# Mutating a minibinder against elongation factor 1-delta

The target is elongation factor 1-delta from Chrysomeloidea.

Target sequence: MHEINVPAANRQILVQDDDDEDDGVDLFASDSEEETETAAKIREERLAAYAAKKSKKPALIAKSNVIFDVKPWDDETDMKAMEEHVRKIESDGLLWGAAKLVPLAYGIHKLQISCVVEDDKVSIDWLTEQLESIEDYVQSVDIAAFNKI

Starting binder: GELKEELYDILLEALEDGDPVEAEKLAMDFAEKNGFSFEDLKEVFTEVAEENPDIEDEVGIALFFVNFLFN

Modelled complex:
Amino acid sequence: MHEINVPAANRQILVQDDDDEDDGVDLFASDSEEETETAAKIREERLAAYAAKKSKKPALIAKSNVIFDVKPWDDETDMKAMEEHVRKIESDGLLWGAAKLVPLAYGIHKLQISCVVEDDKVSIDWLTEQLESIEDYVQSVDIAAFNKI
Amino acid sequence: GELKEELYDILLEALEDGDPVEAEKLAMDFAEKNGFSFEDLKEVFTEVAEENPDIEDEVGIALFFVNFLFN
């Protein structure tokens, strides 16, 4: 069941069965010539594919991981609608990620939402202001975590 | 294991498409169904990044989202 094709340079599909049959014969030279050539071709193709992928590695783009705490006015605020409004904020270089509701107090939750921003394209101050502009839902916004990549 | 290799293929497809959000969702669903820990997921994401340097940034983004959901 080792037919799983993993694009890994070190995946061994080759039979390297060097048993204790060392009676001085050319065991390696005679038994697997066609198989050896096929395996070598596959390895060469995988190495070439890897080298092509490596040469295409993009230039480093400065990005930051950000987690926002978005706090509602009260326990009656529609948190699903709040998240929908938050996710409508779009900008080049902004990627919204996962979100969760985190308890604050009796019956009140905050929306904690993650994103990744390109540092040269997205101002954190601007993004905070956009979140605060959702006045029907958002009382306040705090940065829960900020890490440069 | 066989499960980690299956997850590897799933994550690679999504990340090659440039969709780290989808990769996070698939990883979380896979983990729920198969009882994977965060460390199991991290191991697979790390292997994808090491073997596929052209999508290393996408892997890092997806893993950030996964870590956020576990913590």

All structures and outcomes here are computed predictions, not laboratory measurements.

## Trial 1: Y8W and F68D

The binder's Y8, in helix 1, makes no lasting contact with the target. Its F68, in helix 4, lies against the target's strands at I67, A98, A99, K100, Q112 and S114, with a backbone hydrogen bond to K100. Y8W with F68D is likely a large setback, and the variant cannot be placed reliably on the target. Aspartate probably suits this site poorly, replacing a broad nonpolar ring with a small charge that is costly to bury, though Y8W may contribute.

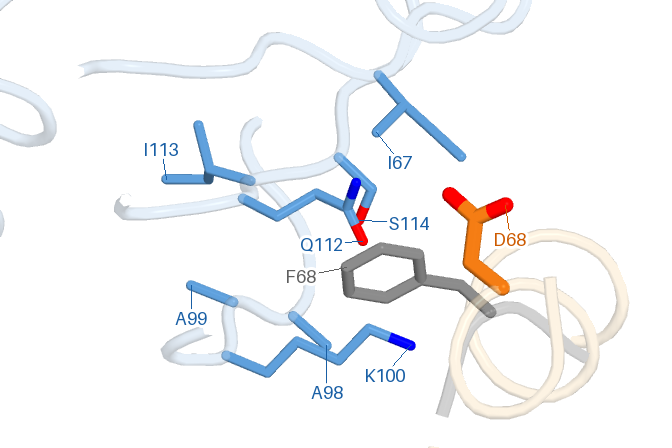
F68D near target I67, A98 and K100, with the variant laid onto the earlier pose (old side chain gray, new one orange, target residues blue). In every panel, a dashed line is a polar contact in that particular model; some don't hold up in repeat predictions, and the text doesn't count them.

## Trial 2: E51Q and F65Y

Binder E51, in helix 3, has no steady partner, while F65, in helix 4, rests on target L95, G97, S114 and V116. The prediction for E51Q with F65Y is greatly impaired binding. Again no dependable pose emerges. Tyrosine's hydroxyl may not fit where the ring meets the strands, but the two mutations are not tested apart.

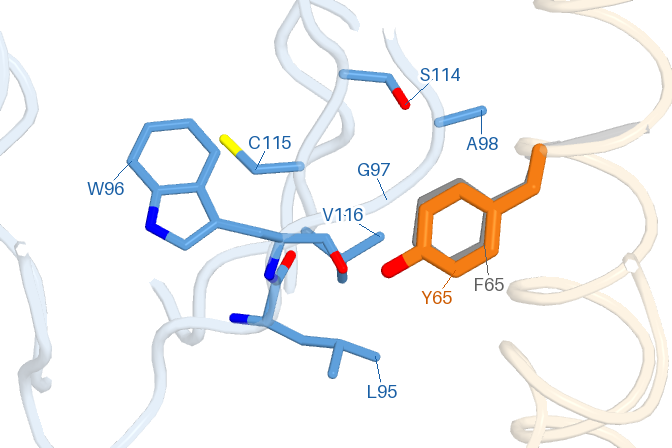
F65Y near target L95, G97, S114 and V116, with the variant laid onto the earlier pose.

## Trial 3: E2Y and E24P

Binder E2, in helix 1, does not engage the target, and E24, in helix 2, only grazes target A98. Given E2Y and E24P, the binder is predicted to bind worse. Neither new residue holds a contact, although binder P20 now leans on target L95. Proline lacks the amide hydrogen a helix needs, so it may distort helix 2.

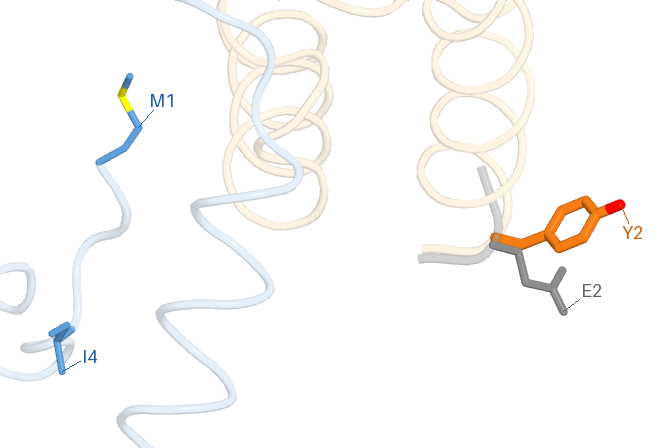
E2Y, with target M1 and I4.

## Trial 4: D54Y and L69W

Binder D54, in the loop before helix 4, brushes target K53, K57 and P58. L69, in helix 4, sits against target A98. The variant with D54Y and L69W is predicted to bind far worse.

Y54 meets target Y50, and W69 reaches A98, K100 and Q112, with a backbone hydrogen bond to K100. But the binder shifts: F64 loses target I67, F65 loses G97, and N52 loses its hydrogen bond to K53. The bulky indole may gain its contacts by pushing helix 4 out of position.

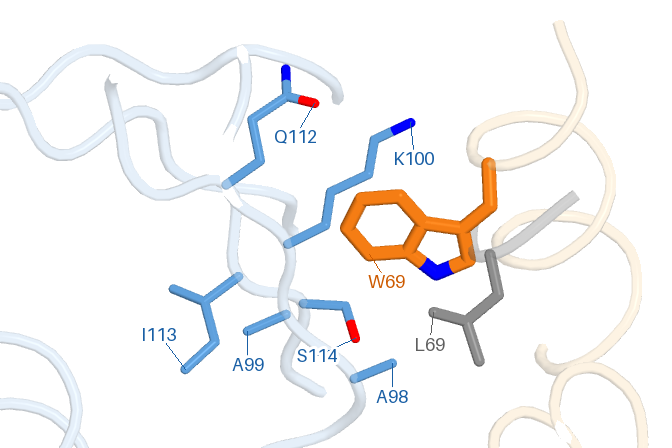
L69W, with target A98, K100 and Q112.

## Trial 5: E50G and N52A

Binder E50, in helix 3, has no regular contact, while N52, in the following loop, hydrogen-bonds to target K53. E50G with N52A is a probable wash, so the starting design stays. The pose moves, G50 just reaches target Y50, and A52 has no partner. The lost hydrogen bond seems dispensable, perhaps because water can replace it.

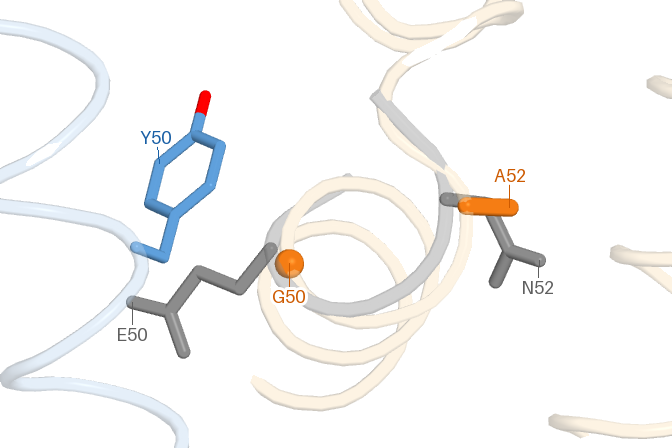
N52A and E50G near target Y50, with the old binder laid onto the new pose.

## Trial 6: P53D and F65G

The binder's loop residue P53 lies on target Y50, and F65 covers target L95, G97, S114 and V116. P53D with F65G is likely a setback. The binder adopts a different pose, with D53 scarcely touching Y50 and G65 only skimming target N65, I67 and S114. Glycine has no side chain to cover the strands and may also loosen helix 4.

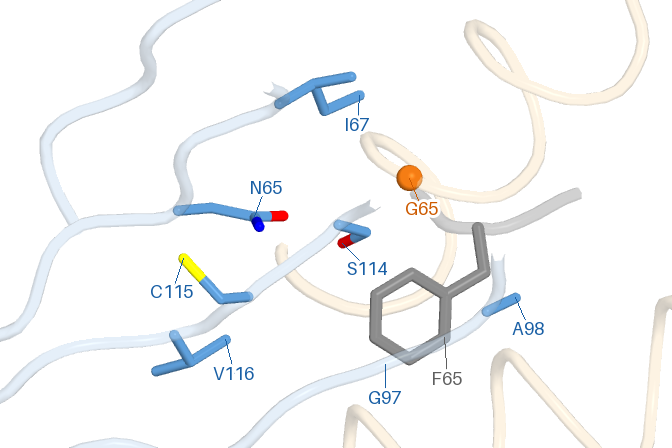
F65G, with target N65, I67, S114 and V116.

## Trial 7: D54Y and G60R

Binder D54 has only glancing contact with target K53, K57 and P58, and G60, in helix 4, has nothing steady. The prediction for D54Y with G60R is improved binding, and this becomes the best design so far.

Y54 both lies against and hydrogen-bonds to target K53, while R60 reaches target I149. Tyrosine can cover a lysine's hydrocarbon stem, and arginine's own stem can cover an isoleucine, so either may help. Since D54Y also appears in trial 4, L69W becomes the likelier cause of that loss.

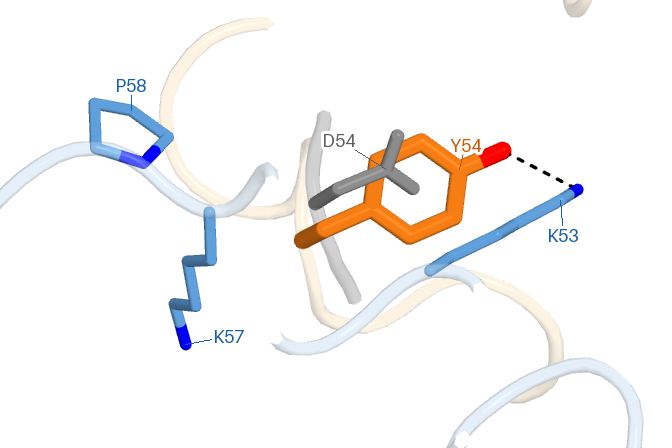
D54Y, with target K53, K57 and P58.

## Trial 8: P20I and F68N

Binder P20, in helix 2, lightly touches target L95, and F68 spans the patch around target I67, A98 and K100. With P20I and F68N, the binder is expected to bind far worse. No trustworthy pose is found. Asparagine is close to aspartate in size but neutral, which suggests that losing the ring matters even when no charge is added.

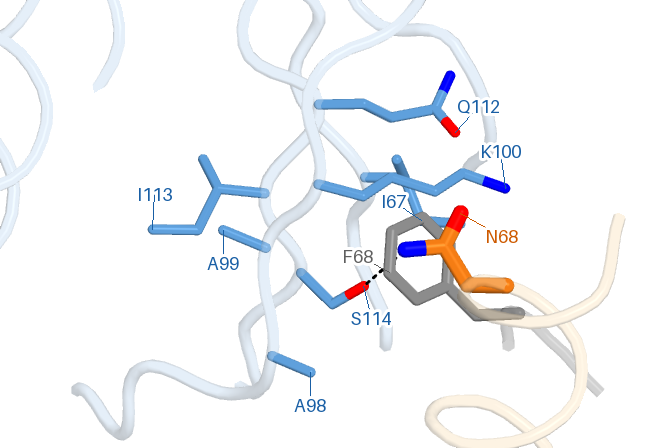
F68N, with target I67, A98, K100 and Q112.

## Trial 9: F68L and L69G

These neighbours in the binder's helix 4 share target A98, with F68 extending across I67, K100 and nearby residues. The variant with F68L and L69G is predicted to bind far worse. Its position on the target is uncertain. Leucine keeps the nonpolar character but is smaller and not flat, while glycine removes a side chain next door, so both may cost packing.

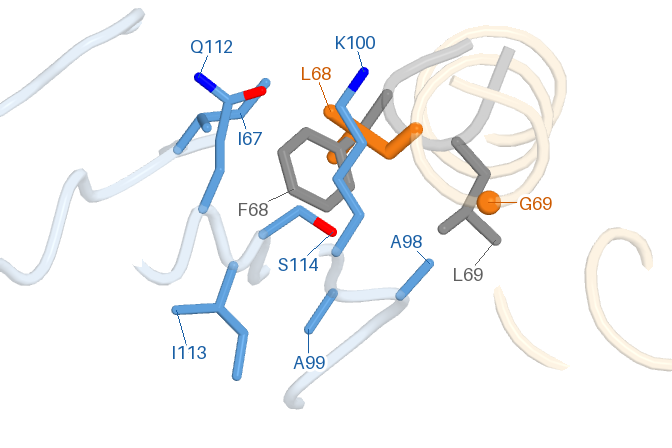
F68L and L69G, with target I67, A98, K100 and S114.

## Trial 10: E51R and R60Y

In the best design so far, binder E51 forms a salt bridge with target R46, and R60 rests on target I149. E51R with R60Y is a probable impairment. The pose shifts, and neither new residue keeps a contact. The charge reversal removes the salt bridge, and tyrosine may be too rigid to follow arginine's path to I149; either could account for the loss.

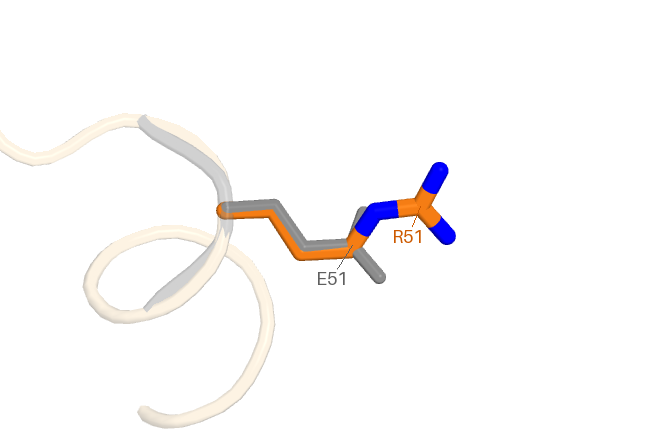
E51R, with the old binder laid onto the new pose and no target residue close enough to draw.

## Trial 11: P53V and F65G

Binder P53 still lies on target Y50, and F65 now covers target C115 as well as L95, G97, S114 and V116. P53V with F65G is likely a large setback. In a different pose, V53 loses the target and G65 barely reaches target N65 and I67. The echo of trial 6 points toward glycine at 65, although both trials also remove P53.

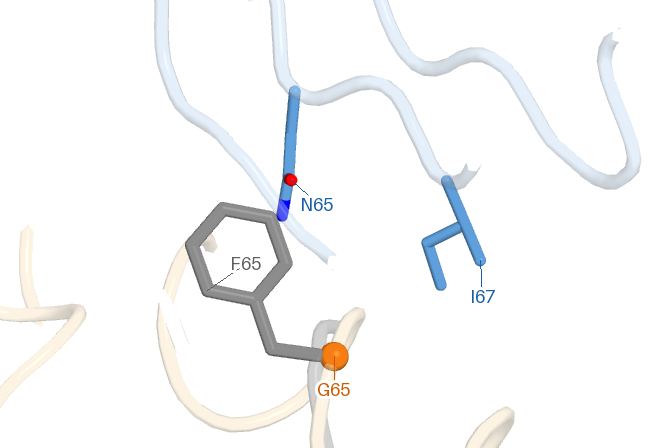
F65G near target N65 and I67, with the old binder laid onto the new pose.

## Trial 12: E16R and F68I

Binder E16, in helix 1, forms a salt bridge with target K53, and F68 occupies its patch around target I67 and A98. The prediction for E16R with F68I is severely impaired binding. The variant has no reliable placement. Arginine could repel K53, and the branched isoleucine is probably a poor substitute for a flat ring.

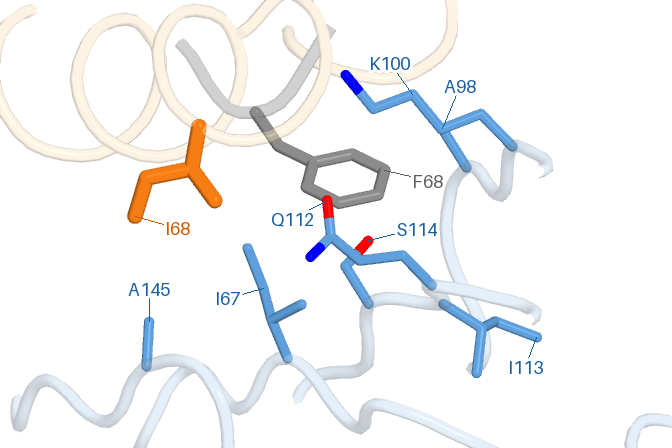
F68I, with target I67, A98, K100 and Q112.

## Trial 13: V21K and N52Q

Binder V21, in helix 2, contacts target L95, and N52 hydrogen-bonds to target K53. Given V21K and N52Q, the binder is expected to bind worse. K21 still meets L95, but Q52 has no steady partner. Losing the N52 bond is tolerated in trial 5, so the likelier problem is lysine's charge beside a nonpolar leucine.

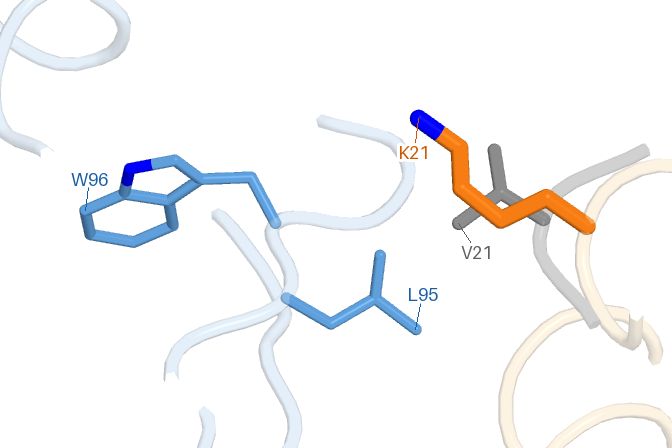
V21K, with target L95 and W96.

## Trial 14: D57E and F64M

Both positions are in helix 4. Binder D57 just touches target L60 and I61, while F64, from the start, lies over target N65, I67, S114 and V116. The variant with D57E and F64M is predicted to bind better and becomes the best design so far.

With the pose slightly rearranged, E57 lies along target K63 and forms a salt bridge with it. M64 contacts target N65 and I149, and binder F65 leaves C115. Glutamate's extra methylene probably provides the reach to K63, and flexible methionine may accommodate the move, but their contributions cannot be separated.

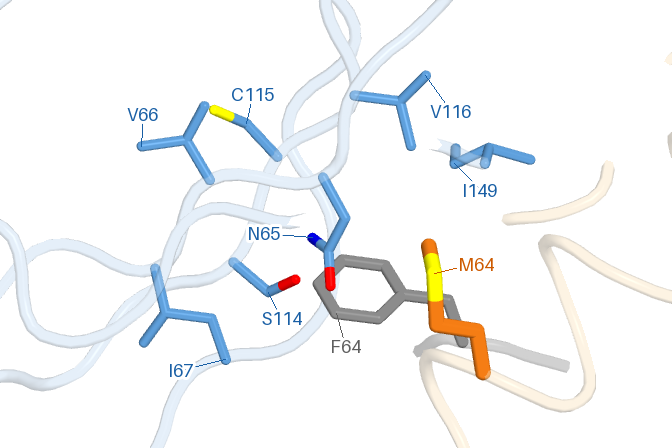
F64M, with target N65, I67, V116 and I149.

## Trial 15: Y54W and F68Q

Binder Y54 lies against target K53, and F68 retains its broad contact around target I67, A98 and K100. Y54W with F68Q is a probable large impairment.

The binder shifts, W54 moves to target Y50, and R60 loses target I149. Q68 keeps I67 and the backbone bond to K100, and adds hydrogen bonds to target N65 and S114. These polar contacts apparently cannot replace the ring's coverage, though W54 may share the blame.

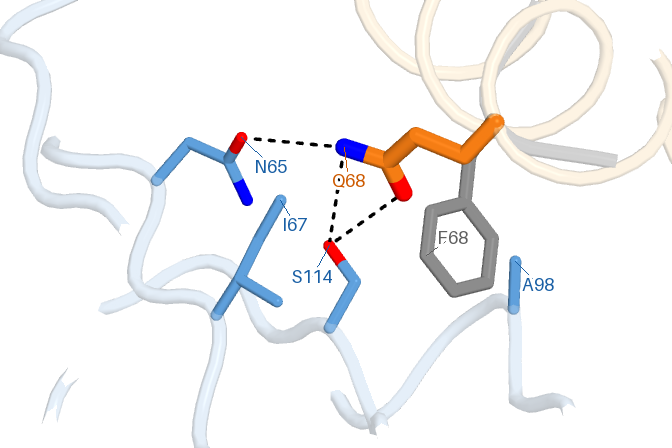
F68Q near target N65, I67, A98 and S114, with the old binder laid onto the new pose.

## Trial 16: E57Q and M64H

Binder E57 pairs with target K63, and M64 rests on target N65 and I149. E57Q with M64H is likely a setback. In a shifted pose, Q57 stays against K63 and hydrogen-bonds to the backbone of target I61, but the salt bridge is gone. H64 contacts target N65 and I67 and loses I149. Both the missing charge and the more polar side chain at 64 are plausible causes.

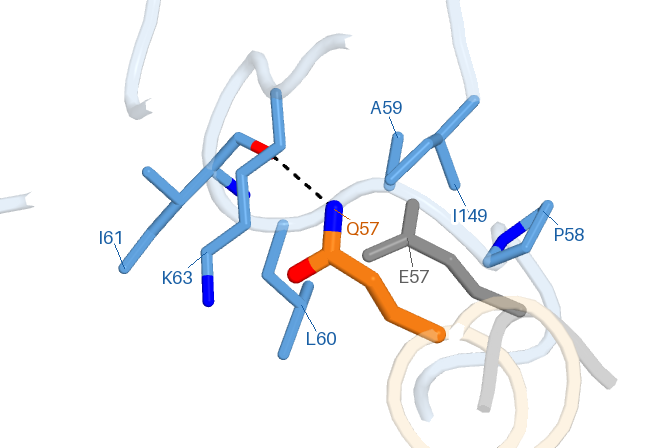
E57Q, with target I61 and K63.

## Trial 17: F38Y and N71H

Binder F38, in helix 3, has no lasting contact with the target, and the C-terminal N71 only brushes target K100. The prediction for F38Y with N71H is improved binding, making this the best design so far. The pose shifts, yet Y38 still has no partner and H71 still only brushes K100. The contacts do not explain the gain.

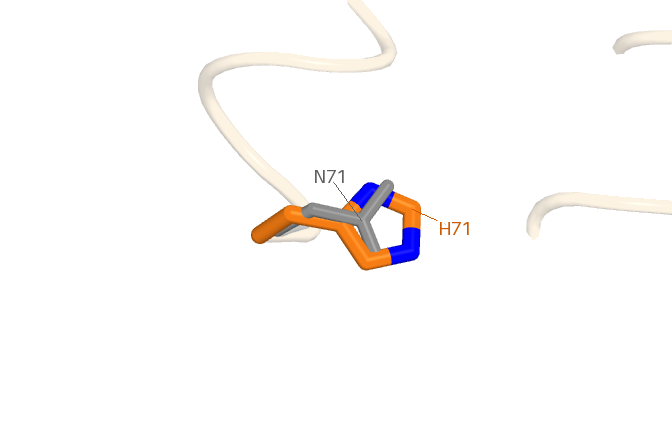
N71H, with the old binder laid onto the new pose and no target residue close enough to draw.

## Trial 18: A49V and Y54L

Binder A49, in helix 3, makes no steady contact, and by now neither does Y54. With A49V and Y54L, the binder is expected to bind about as before, so neither mutation is kept. The pose moves, but neither new residue engages the target. Whatever Y54 offers in trial 7, it seems replaceable here.

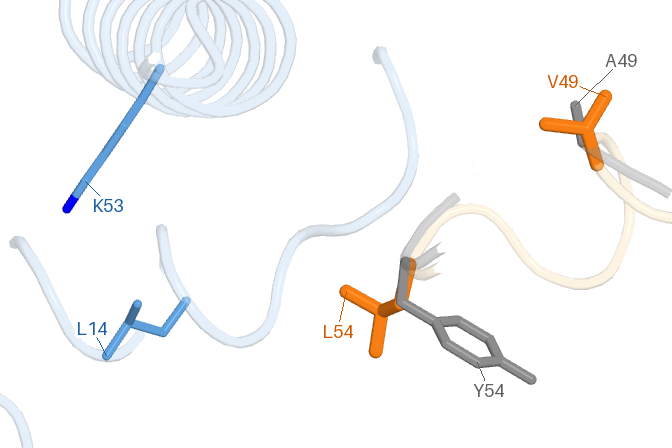
Y54L and A49V, with target L14 and K53.

## Trial 19: E51K and F65E

Binder E51 no longer has a steady partner, while F65 covers target G97, S114 and V116. The variant with E51K and F65E is predicted to bind about the same and is not carried forward.

K51 stays free of the target. In a shifted pose, E65 lies on target G97 and hydrogen-bonds to S114 and the A98 backbone, while binder I61 gains target I149. These contacts may offset the lost ring, so position 65 need not be aromatic in this background.

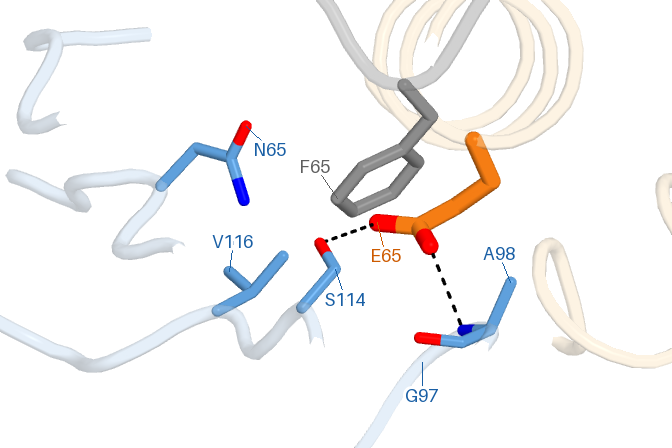
F65E, with target G97, A98, S114 and V116.

## The final design

The best design overall comes from trial 17 and carries F38Y, D54Y, D57E, G60R, F64M and N71H. It is predicted to bind far better than the starting design, with a confidently modelled interface.

Final binder: GELKEELYDILLEALEDGDPVEAEKLAMDFAEKNGFSYEDLKEVFTEVAEENPYIEEEVRIALMFVNFLFH

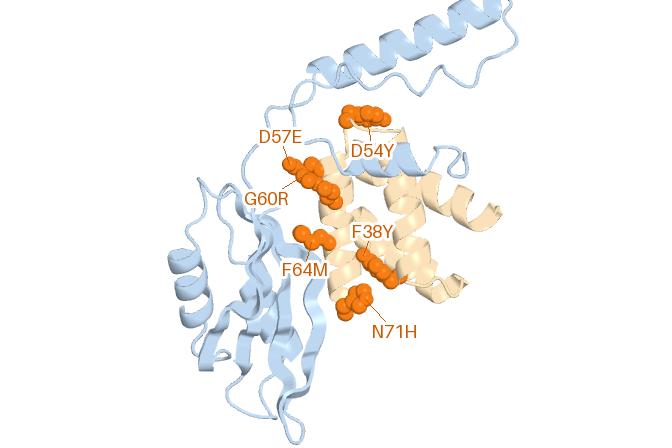
The final complex, with the target pale blue, the binder pale orange and side chains that differ from the start as orange spheres.

## What this target wants

The predictions favor a helix laid across the target's strands, with phenylalanine at binder position 68 covering target I67, A98 to K100, Q112 and S114. Every variant replacing it, with a charged, polar or aliphatic residue, is predicted to bind far worse, though each carries a second mutation.

Position 65 appears to need a side chain that fits over target G97 and S114. Phenylalanine serves and glutamate is tolerated in the final background, whereas variants with glycine or tyrosine fare poorly. Around it, the final design places nonpolar binder residues: I61 on target V116, L69 on A98 and V21 on L95.

Further along helix 4, the predictions favor long, flexible side chains: glutamate at 57 to pair with target K63, arginine at 60 to reach I149, and methionine at 64 against N65 and I149. Each arrives as half of a pair, so individual credit is uncertain. Binder E5 also touches target M1, but is untested.

The binder's N52 and Y54 look more forgiving. Judging from the paired mutations, the changes to avoid are tryptophan at 69, lysine at 21, proline within helix 2 and, above all, loss of the ring at 68.